The target was a WXG100 family type VII secretion target from Clostridia.

Target sequence: MPGVSVESAAVESAISLCRQSIQQFNKASDDLNRKFQAAGTSWKDSKYQQLGGIVNECTRALSNPIKQLEECMTSLNALHKAIVEYEQTRVK

Starting minibinder sequence: MPEESPPERERPLLEEILEAMEEILKLAGKFFPALTAAADDSDDESSSVTPKLRSVLKQILPQIPRSRPALRRLADLMAEP

Structure prediction before any mutation:
Amino acid sequence: MPGVSVESAAVESAISLCRQSIQQFNKASDDLNRKFQAAGTSWKDSKYQQLGGIVNECTRALSNPIKQLEECMTSLNALHKAIVEYEQTRVK
Amino acid sequence: MPEESPPERERPLLEEILEAMEEILKLAGKFFPALTAAADDSDDESSSVTPKLRSVLKQILPQIPRSRPALRRLADLMAEP
Repeated sequence: MPGVSVESAAVESAISLCRQSIQQFNKASDDLNRKFQAAGTSWKDSKYQQLGGIVNECTRALSNPIKQLEECMTSLNALHKAIVEYEQTRVK
Repeated sequence: MPEESPPERERPLLEEILEAMEEILKLAGKFFPALTAAADDSDDESSSVTPKLRSVLKQILPQIPRSRPALRRLADLMAEP
């Protein structure tokens, strides 16, 4: 691949951070839900139900930010491709 | 199985769930400042990346730090009988 400009490198770093953030938040959210549900096989009182409300609030708070990060990453990927193609056409 | 005291029986399960919730907060503390810094580093120049990333981050960053109040409510529930 031809050399990447400073602008393209900055876009690539932002994409990598978005991707890592999305992957880690999805994994942590899934792990939290799994652990909560596993506890529910033996723990069945009102404290467990209150805990479920808090767990759900936490994981739902992540749902919209994760979706927005995914949309941002998609736009950054399209921008990165356009920049790389423009630079390859222009360089030499 | 004989019934044990609710606080002792529930504590390992609550602690595991609390650790999973704290991991979410650790990730927010790690990634959202890094994403904000990346947007700010591009801000010194007219970059098409900076306005879009900054707009998205301004919309989503406040939502994640608010998970700390949910963790406090959980800790309070654990302290009550």

Every structure and binding effect described here was predicted by computation, not measured.

The first candidate carried S47→G, in the loop between the binder's two helices. Applied to the starting design, the edit was predicted to be binding-neutral. Neither serine nor glycine held a steady contact with the target, so losing the hydroxyl apparently cost little. The starting design remained the parent, the best design so far on which each new edit was made.

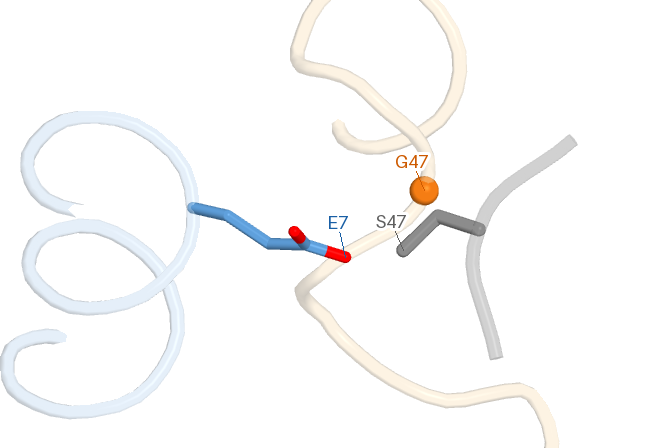
The binder's S47→G edit beside target E7, with the old side chain in gray, the new one in orange and the target in blue. Throughout, dashed lines are the polar contacts of just the one model drawn; the text goes by what most predictions agree on, which may be fewer bonds.

In the model, E10→Q + S48→E + Q63→L appeared to leave the binder better at binding the target. In helix 1, binder E10 had rested against target W43 with its negative charge close to that of target D45. Glutamine kept the tryptophan contact and hydrogen-bonded to D45, probably relieving a repulsion. In helix 2, position 63 moved from target P65 to A61 and L62, nonpolar partners suited to leucine, while position 48 lost its faint contact with the target. No single edit could be credited, and all three were carried into the new parent.

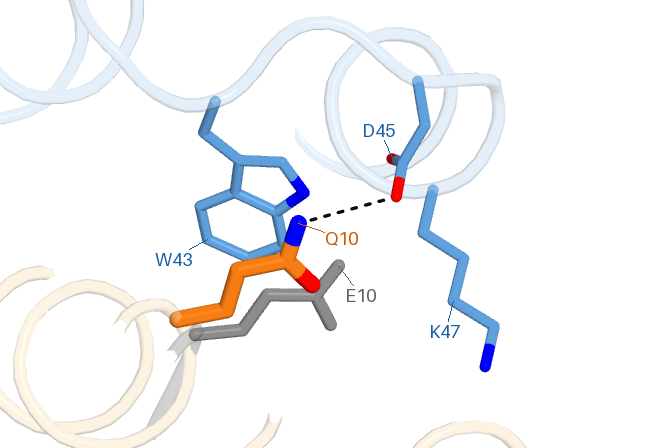
The binder's E10→Q edit with target W43, D45 and K47.

With L27→I + F31→L in helix 1, the binder was expected to bind far worse. In the parent, L27 lay against target Q24 and F25, and F31 spread across target L17, Q20, S21 and Q24. The candidate could not be placed reliably on the target, so its contacts were unknown. Both replacements were still hydrophobic, which suggested that shape or size mattered at one or both positions.

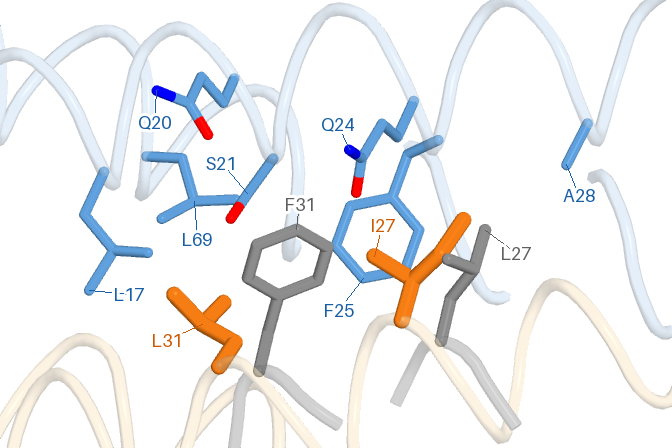
The binder's L27→I + F31→L edits with target L17, Q20, S21, Q24 and F25.

Following L63→M + M78→A in helix 2, the complex showed impaired predicted binding. Methionine at 63 kept target A61 but exchanged L62 for P65, and alanine at 78 no longer reached target W43. Either loss of nonpolar contact could have been responsible, and neither edit was kept.

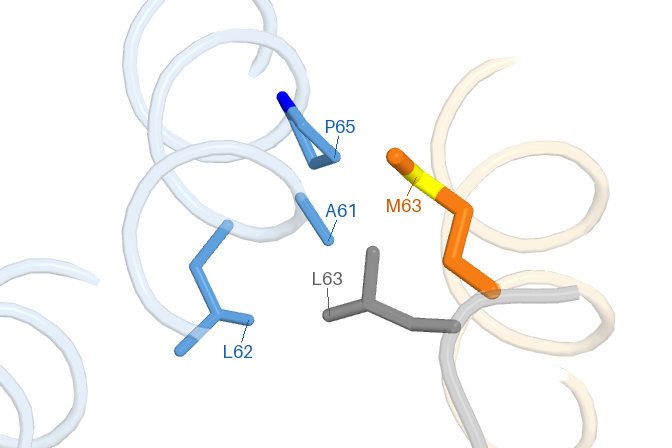
The binder's L63→M edit with target A61, L62 and P65.

The loop edit S47→F produced looser computed binding than the parent's. Serine had only grazed target L79, and phenylalanine found no steady partner. Since glycine had been tolerated here in the starting design, the cost may have come from a bulky ring left unburied. A distant contact between binder A70 and target I54 also disappeared.

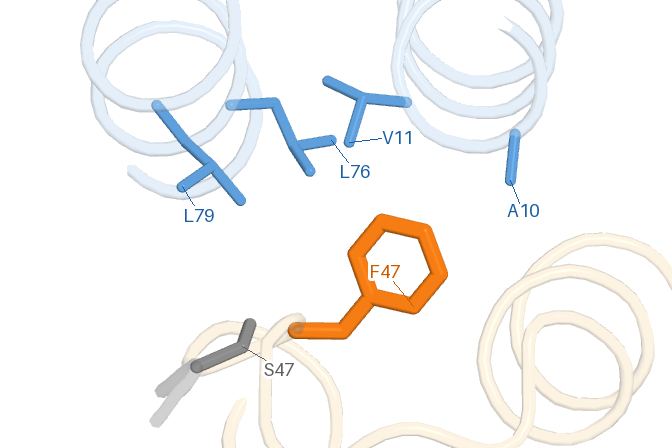
The binder's S47→F edit with target A10, V11, L76 and L79.

Applied to the parent, L35→W + A38→S + Q59→K was predicted to disfavor binding. In helix 1, L35 had leaned on target L17, and A38 had brushed target A14 and L17. In helix 2, Q59 had hydrogen-bonded to target N64 and Q68. No dependable arrangement of the new complex emerged, and this candidate alone could not show which edit did the harm.

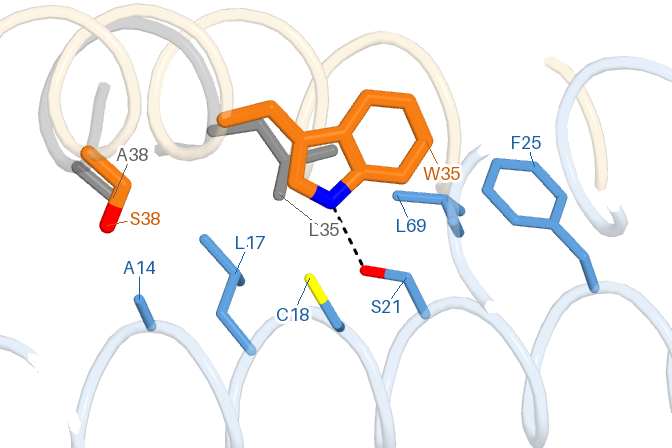
The binder's L35→W + A38→S edits with target A14, L17, C18, S21, F25 and L69.

In the model, R66→S in helix 2 appeared to leave the binder worse at binding the target. Arginine had made marginal contact with target E57, and serine made no steady contact. A positive charge near that glutamate may have helped, since electrostatic attraction does not require close packing.

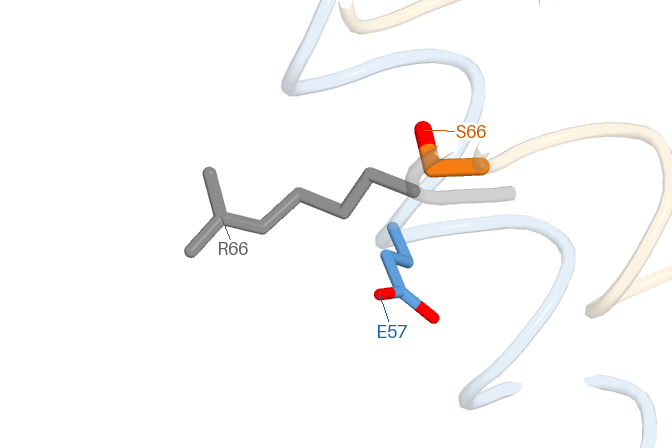
The binder's R66→S edit with target E57.

With A38→I in helix 1, the binder was expected to bind less well. Isoleucine settled against target A14 and L17, which alanine had only skimmed, so the local contacts did not explain the decline. Binder A70 again lost target I54, but that had happened with several unrelated edits and was weak evidence of a cause.

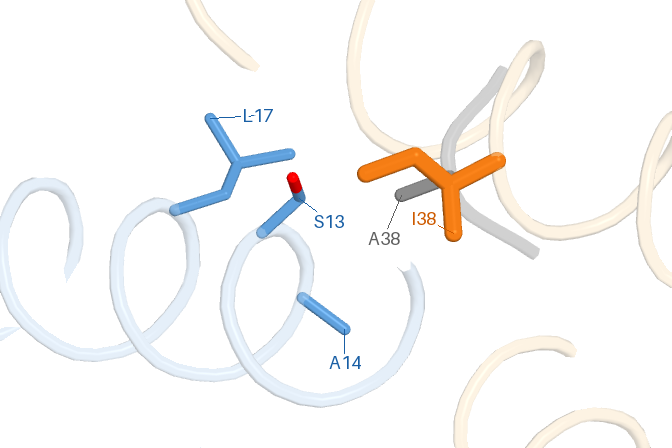
The binder's A38→I edit with target S13, A14 and L17.

Following Q10→I in helix 1, predicted binding was severely impaired. Glutamine had lain against target W43 while hydrogen-bonding to target D45, and the candidate had no trustworthy bound structure. Both glutamate and glutamine had supported a complex, so this position seemed to need a polar tip or a longer, more flexible side chain than isoleucine offers.

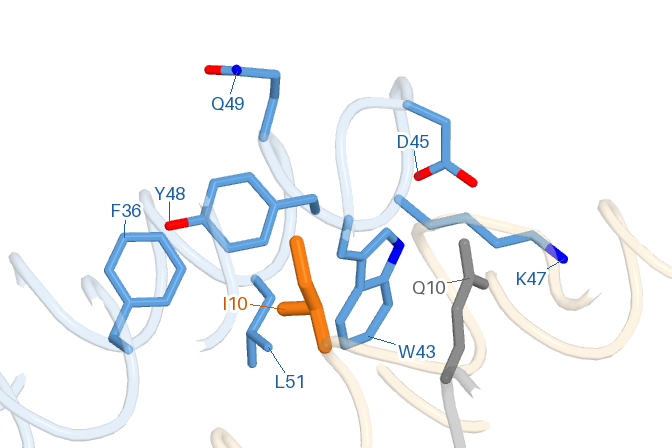
The binder's Q10→I edit, laid onto the parent's pose, with target residues including W43, D45 and K47.

Compared with the parent, A34→E in helix 1 produced looser modelled binding. Both residues touched target L17, so no local contact was lost. One possible cost was the placement of a carboxylate beside a leucine, which cannot make up for the water that a charged group gives up.

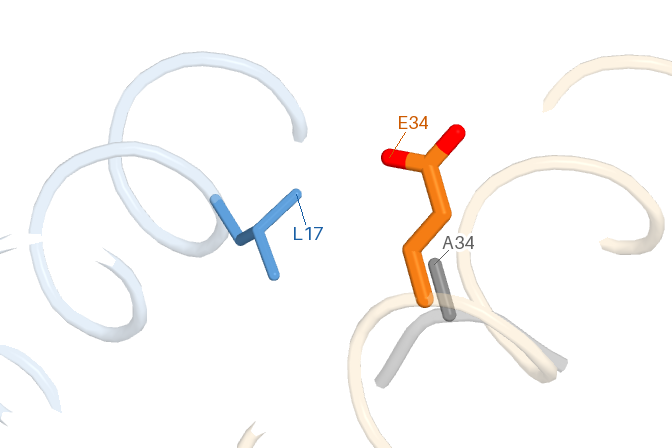
The binder's A34→E edit with target L17.

Applied to the parent by itself, A38→S was predicted to disfavor binding. Alanine had sat at the edge of target A14 and L17, whereas the serine candidate could not be positioned with confidence. Serine and isoleucine both favor helices less than alanine does, so A38 may have served mainly to steady helix 1. This result also meant that the earlier candidate containing A38→S said little about its other two edits.

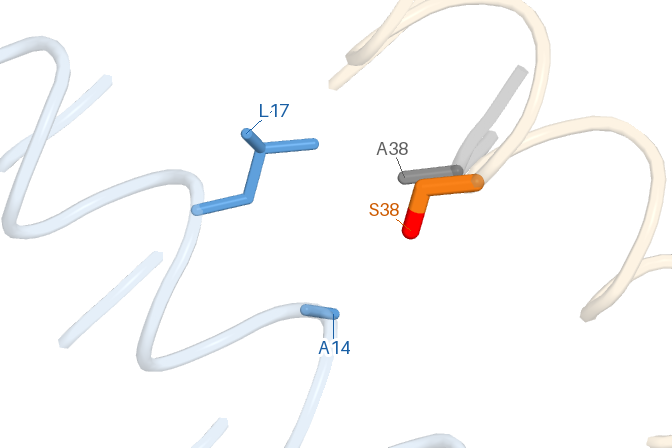
The binder's A38→S edit with target A14 and L17.

In the model, V49→I + M78→Q in helix 2 appeared to weaken binding. Position 49 met target L76 before and after, while position 78 lost target W43. Both candidates that replaced binder M78 had now fared worse, which hinted that the methionine was useful, although neither changed it alone.

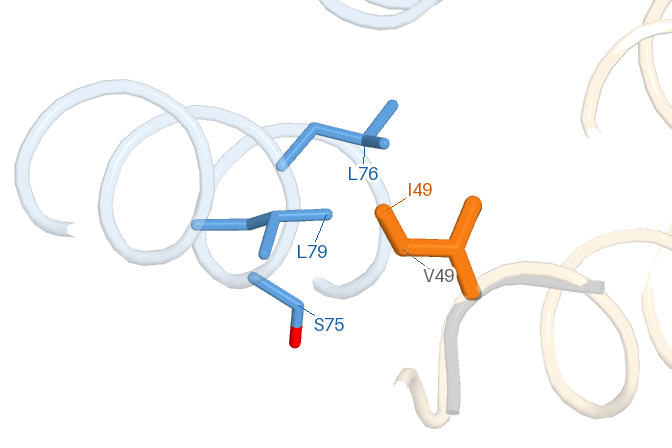
The binder's V49→I edit with target S75, L76 and L79.

With L35→F in helix 1, the binder was expected to bind far better. Leucine had reached only target L17, whereas phenylalanine also met target C18, S21 and L69. The flat ring apparently filled space between the target's helices that leucine had left open. Elsewhere, binder Q10 gained a hydrogen bond to target K47, and binder E48 and V49 met target L79 and V11, although some contacts with target A28 and C72 were lost. This candidate became the parent.

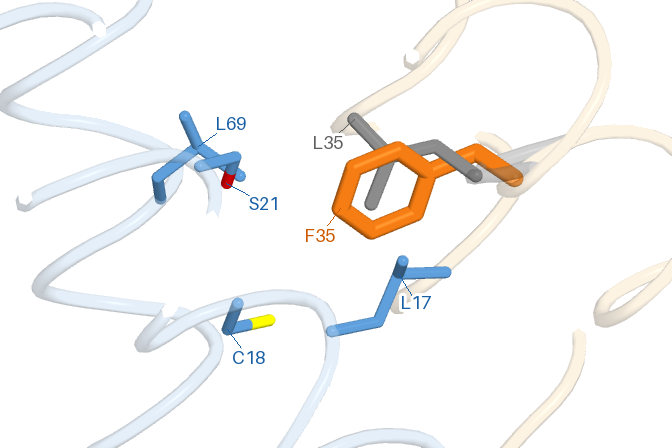
The binder's L35→F edit with target L17, C18, S21 and L69.

Following Q59→A in helix 2, the complex showed improved predicted binding. In this parent, glutamine no longer made its earlier hydrogen bonds and simply rested on target P65 and Q68. Alanine kept those partners, and binder K52 lost a hydrogen bond to target S75, so the contacts did not account for the gain. A small, helix-favoring residue may have done the same job with less flexibility to surrender. The edit was carried forward.

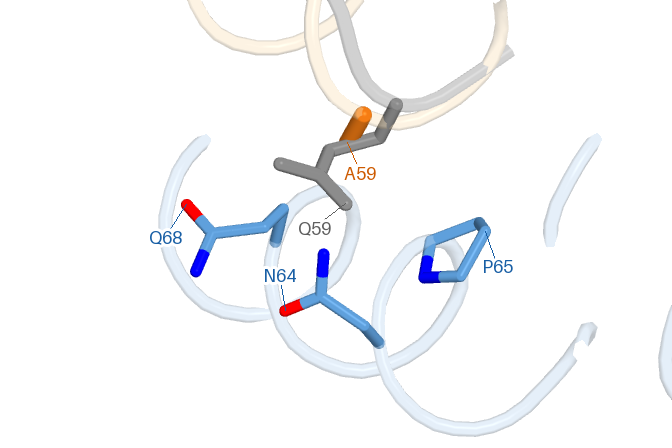
The binder's Q59→A edit with target N64, P65 and Q68.

Against the new parent, V56→Q in helix 2 produced much looser computed binding. Valine had nestled against target L69 and C72, while glutamine kept only a glancing contact with C72. This nonpolar patch seemed to suit a compact hydrophobic side chain and to offer little to a longer, polar amide.

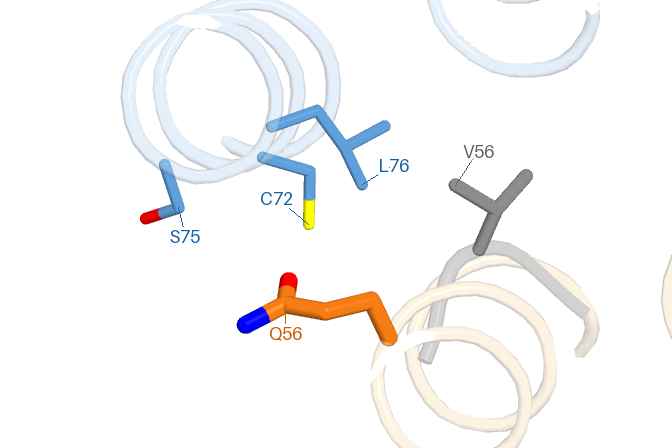
The binder's V56→Q edit with target C72, S75 and L76, with the parent laid onto the new pose.

Applied to the parent, L63→K + R73→K + E80→D was predicted to disfavor binding strongly. In helix 2, L63 had been seated among target F25, A61, L62 and P65, but lysine scarcely reached A61. Further along, R73→K kept the positive charge yet lost both the salt bridge to target E57 and the contact with target I54. In the binder's tail, position 80 retained its backbone hydrogen bond to target K47. The two lysines were therefore the likelier causes, though their effects could not be separated.

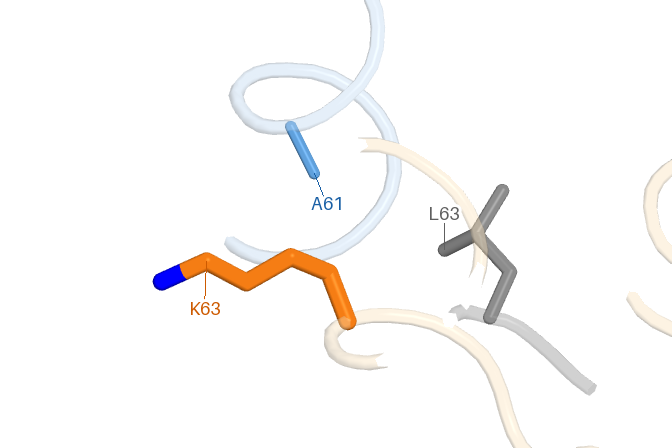
The binder's L63→K edit with target A61, with the parent laid onto the new pose.

In the model, I17→V in helix 1 appeared to leave the binder no better or worse at binding. Valine, one carbon smaller, kept target K35 and L51 but lost target F36. That contact seemed dispensable, and the parent retained its isoleucine.

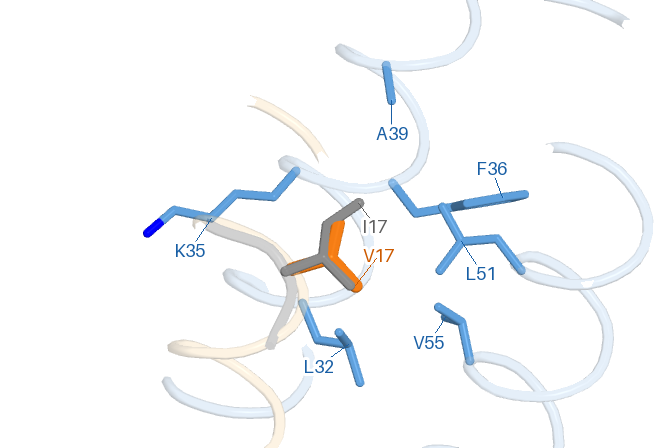
The binder's I17→V edit with target residues including K35, F36 and L51.

With E45→I + S55→R in place, the binder was expected to bind better. At the end of helix 1, glutamate had made no steady contact, whereas isoleucine lay against target V6 and E7. Neighboring binder S46 gained a hydrogen bond to target E7, and binder K52 regained its bond to target S75. In helix 2, position 55 only brushed target Q68 with either residue. The contacts pointed toward E45→I, which also removed a negative charge near an acidic target residue, but neither edit was tested alone. Both were kept.

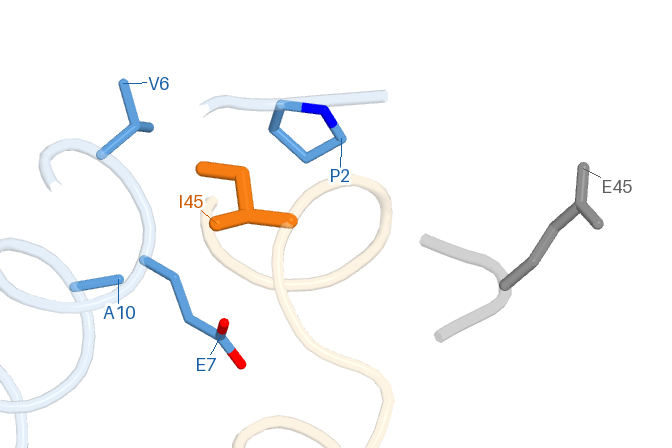
The binder's E45→I edit with target P2, V6, E7 and A10, with the parent laid onto the new pose.

The best design overall thus carried E10→Q + L35→F + E45→I + S48→E + S55→R + Q59→A + Q63→L. It was predicted to bind far better than the starting design, and its interface was modelled with confidence.

Its sequence was: MPEESPPERQRPLLEEILEAMEEILKLAGKFFPAFTAAADDSDDISSEVTPKLRRVLKAILPLIPRSRPALRRLADLMAEP

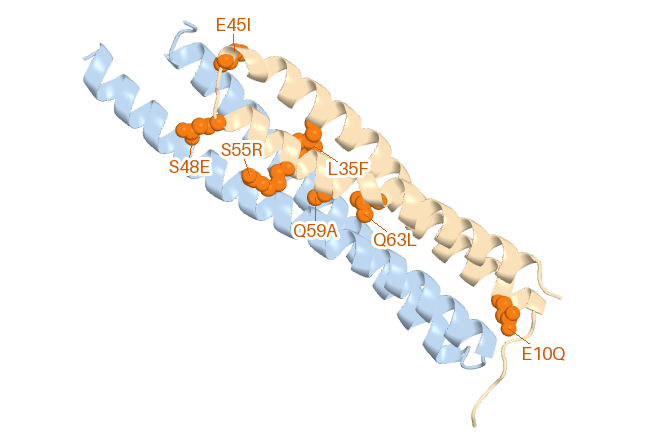
The whole final complex, with the target in pale blue, the binder in pale orange and the side chains that differ from the start as orange spheres.

Against this target, the predictions favored a long, closely fitted hydrophobic face built from both binder helices. The clearest single gain came from phenylalanine at binder position 35, set among target L17, C18, S21 and L69. Valine at binder position 56 suited target L69 and C72. On the less direct evidence of combined edits, the predictions also favored binder L63 against target F25, A61, L62 and P65, binder L27 and F31 along the target stretch from L17 to F25, binder I45 near target V6, and the retention of binder M78. Binder L13, L14, M21 and L77 extended the nonpolar face but were never varied.

Near the target's charged residues, the favored designs carried a neutral polar glutamine at binder position 10, beside target W43, D45 and K47, and arginines at binder positions 66 and 73, the latter paired with target E57. Alanine was preferred over the alternatives tried at binder positions 34, 38 and 59. The changes to avoid in the binder, by these predictions, were polar or charged side chains facing nonpolar patches at 34, 56 and probably 63, isoleucine at 10, and added bulk at 38 or 47.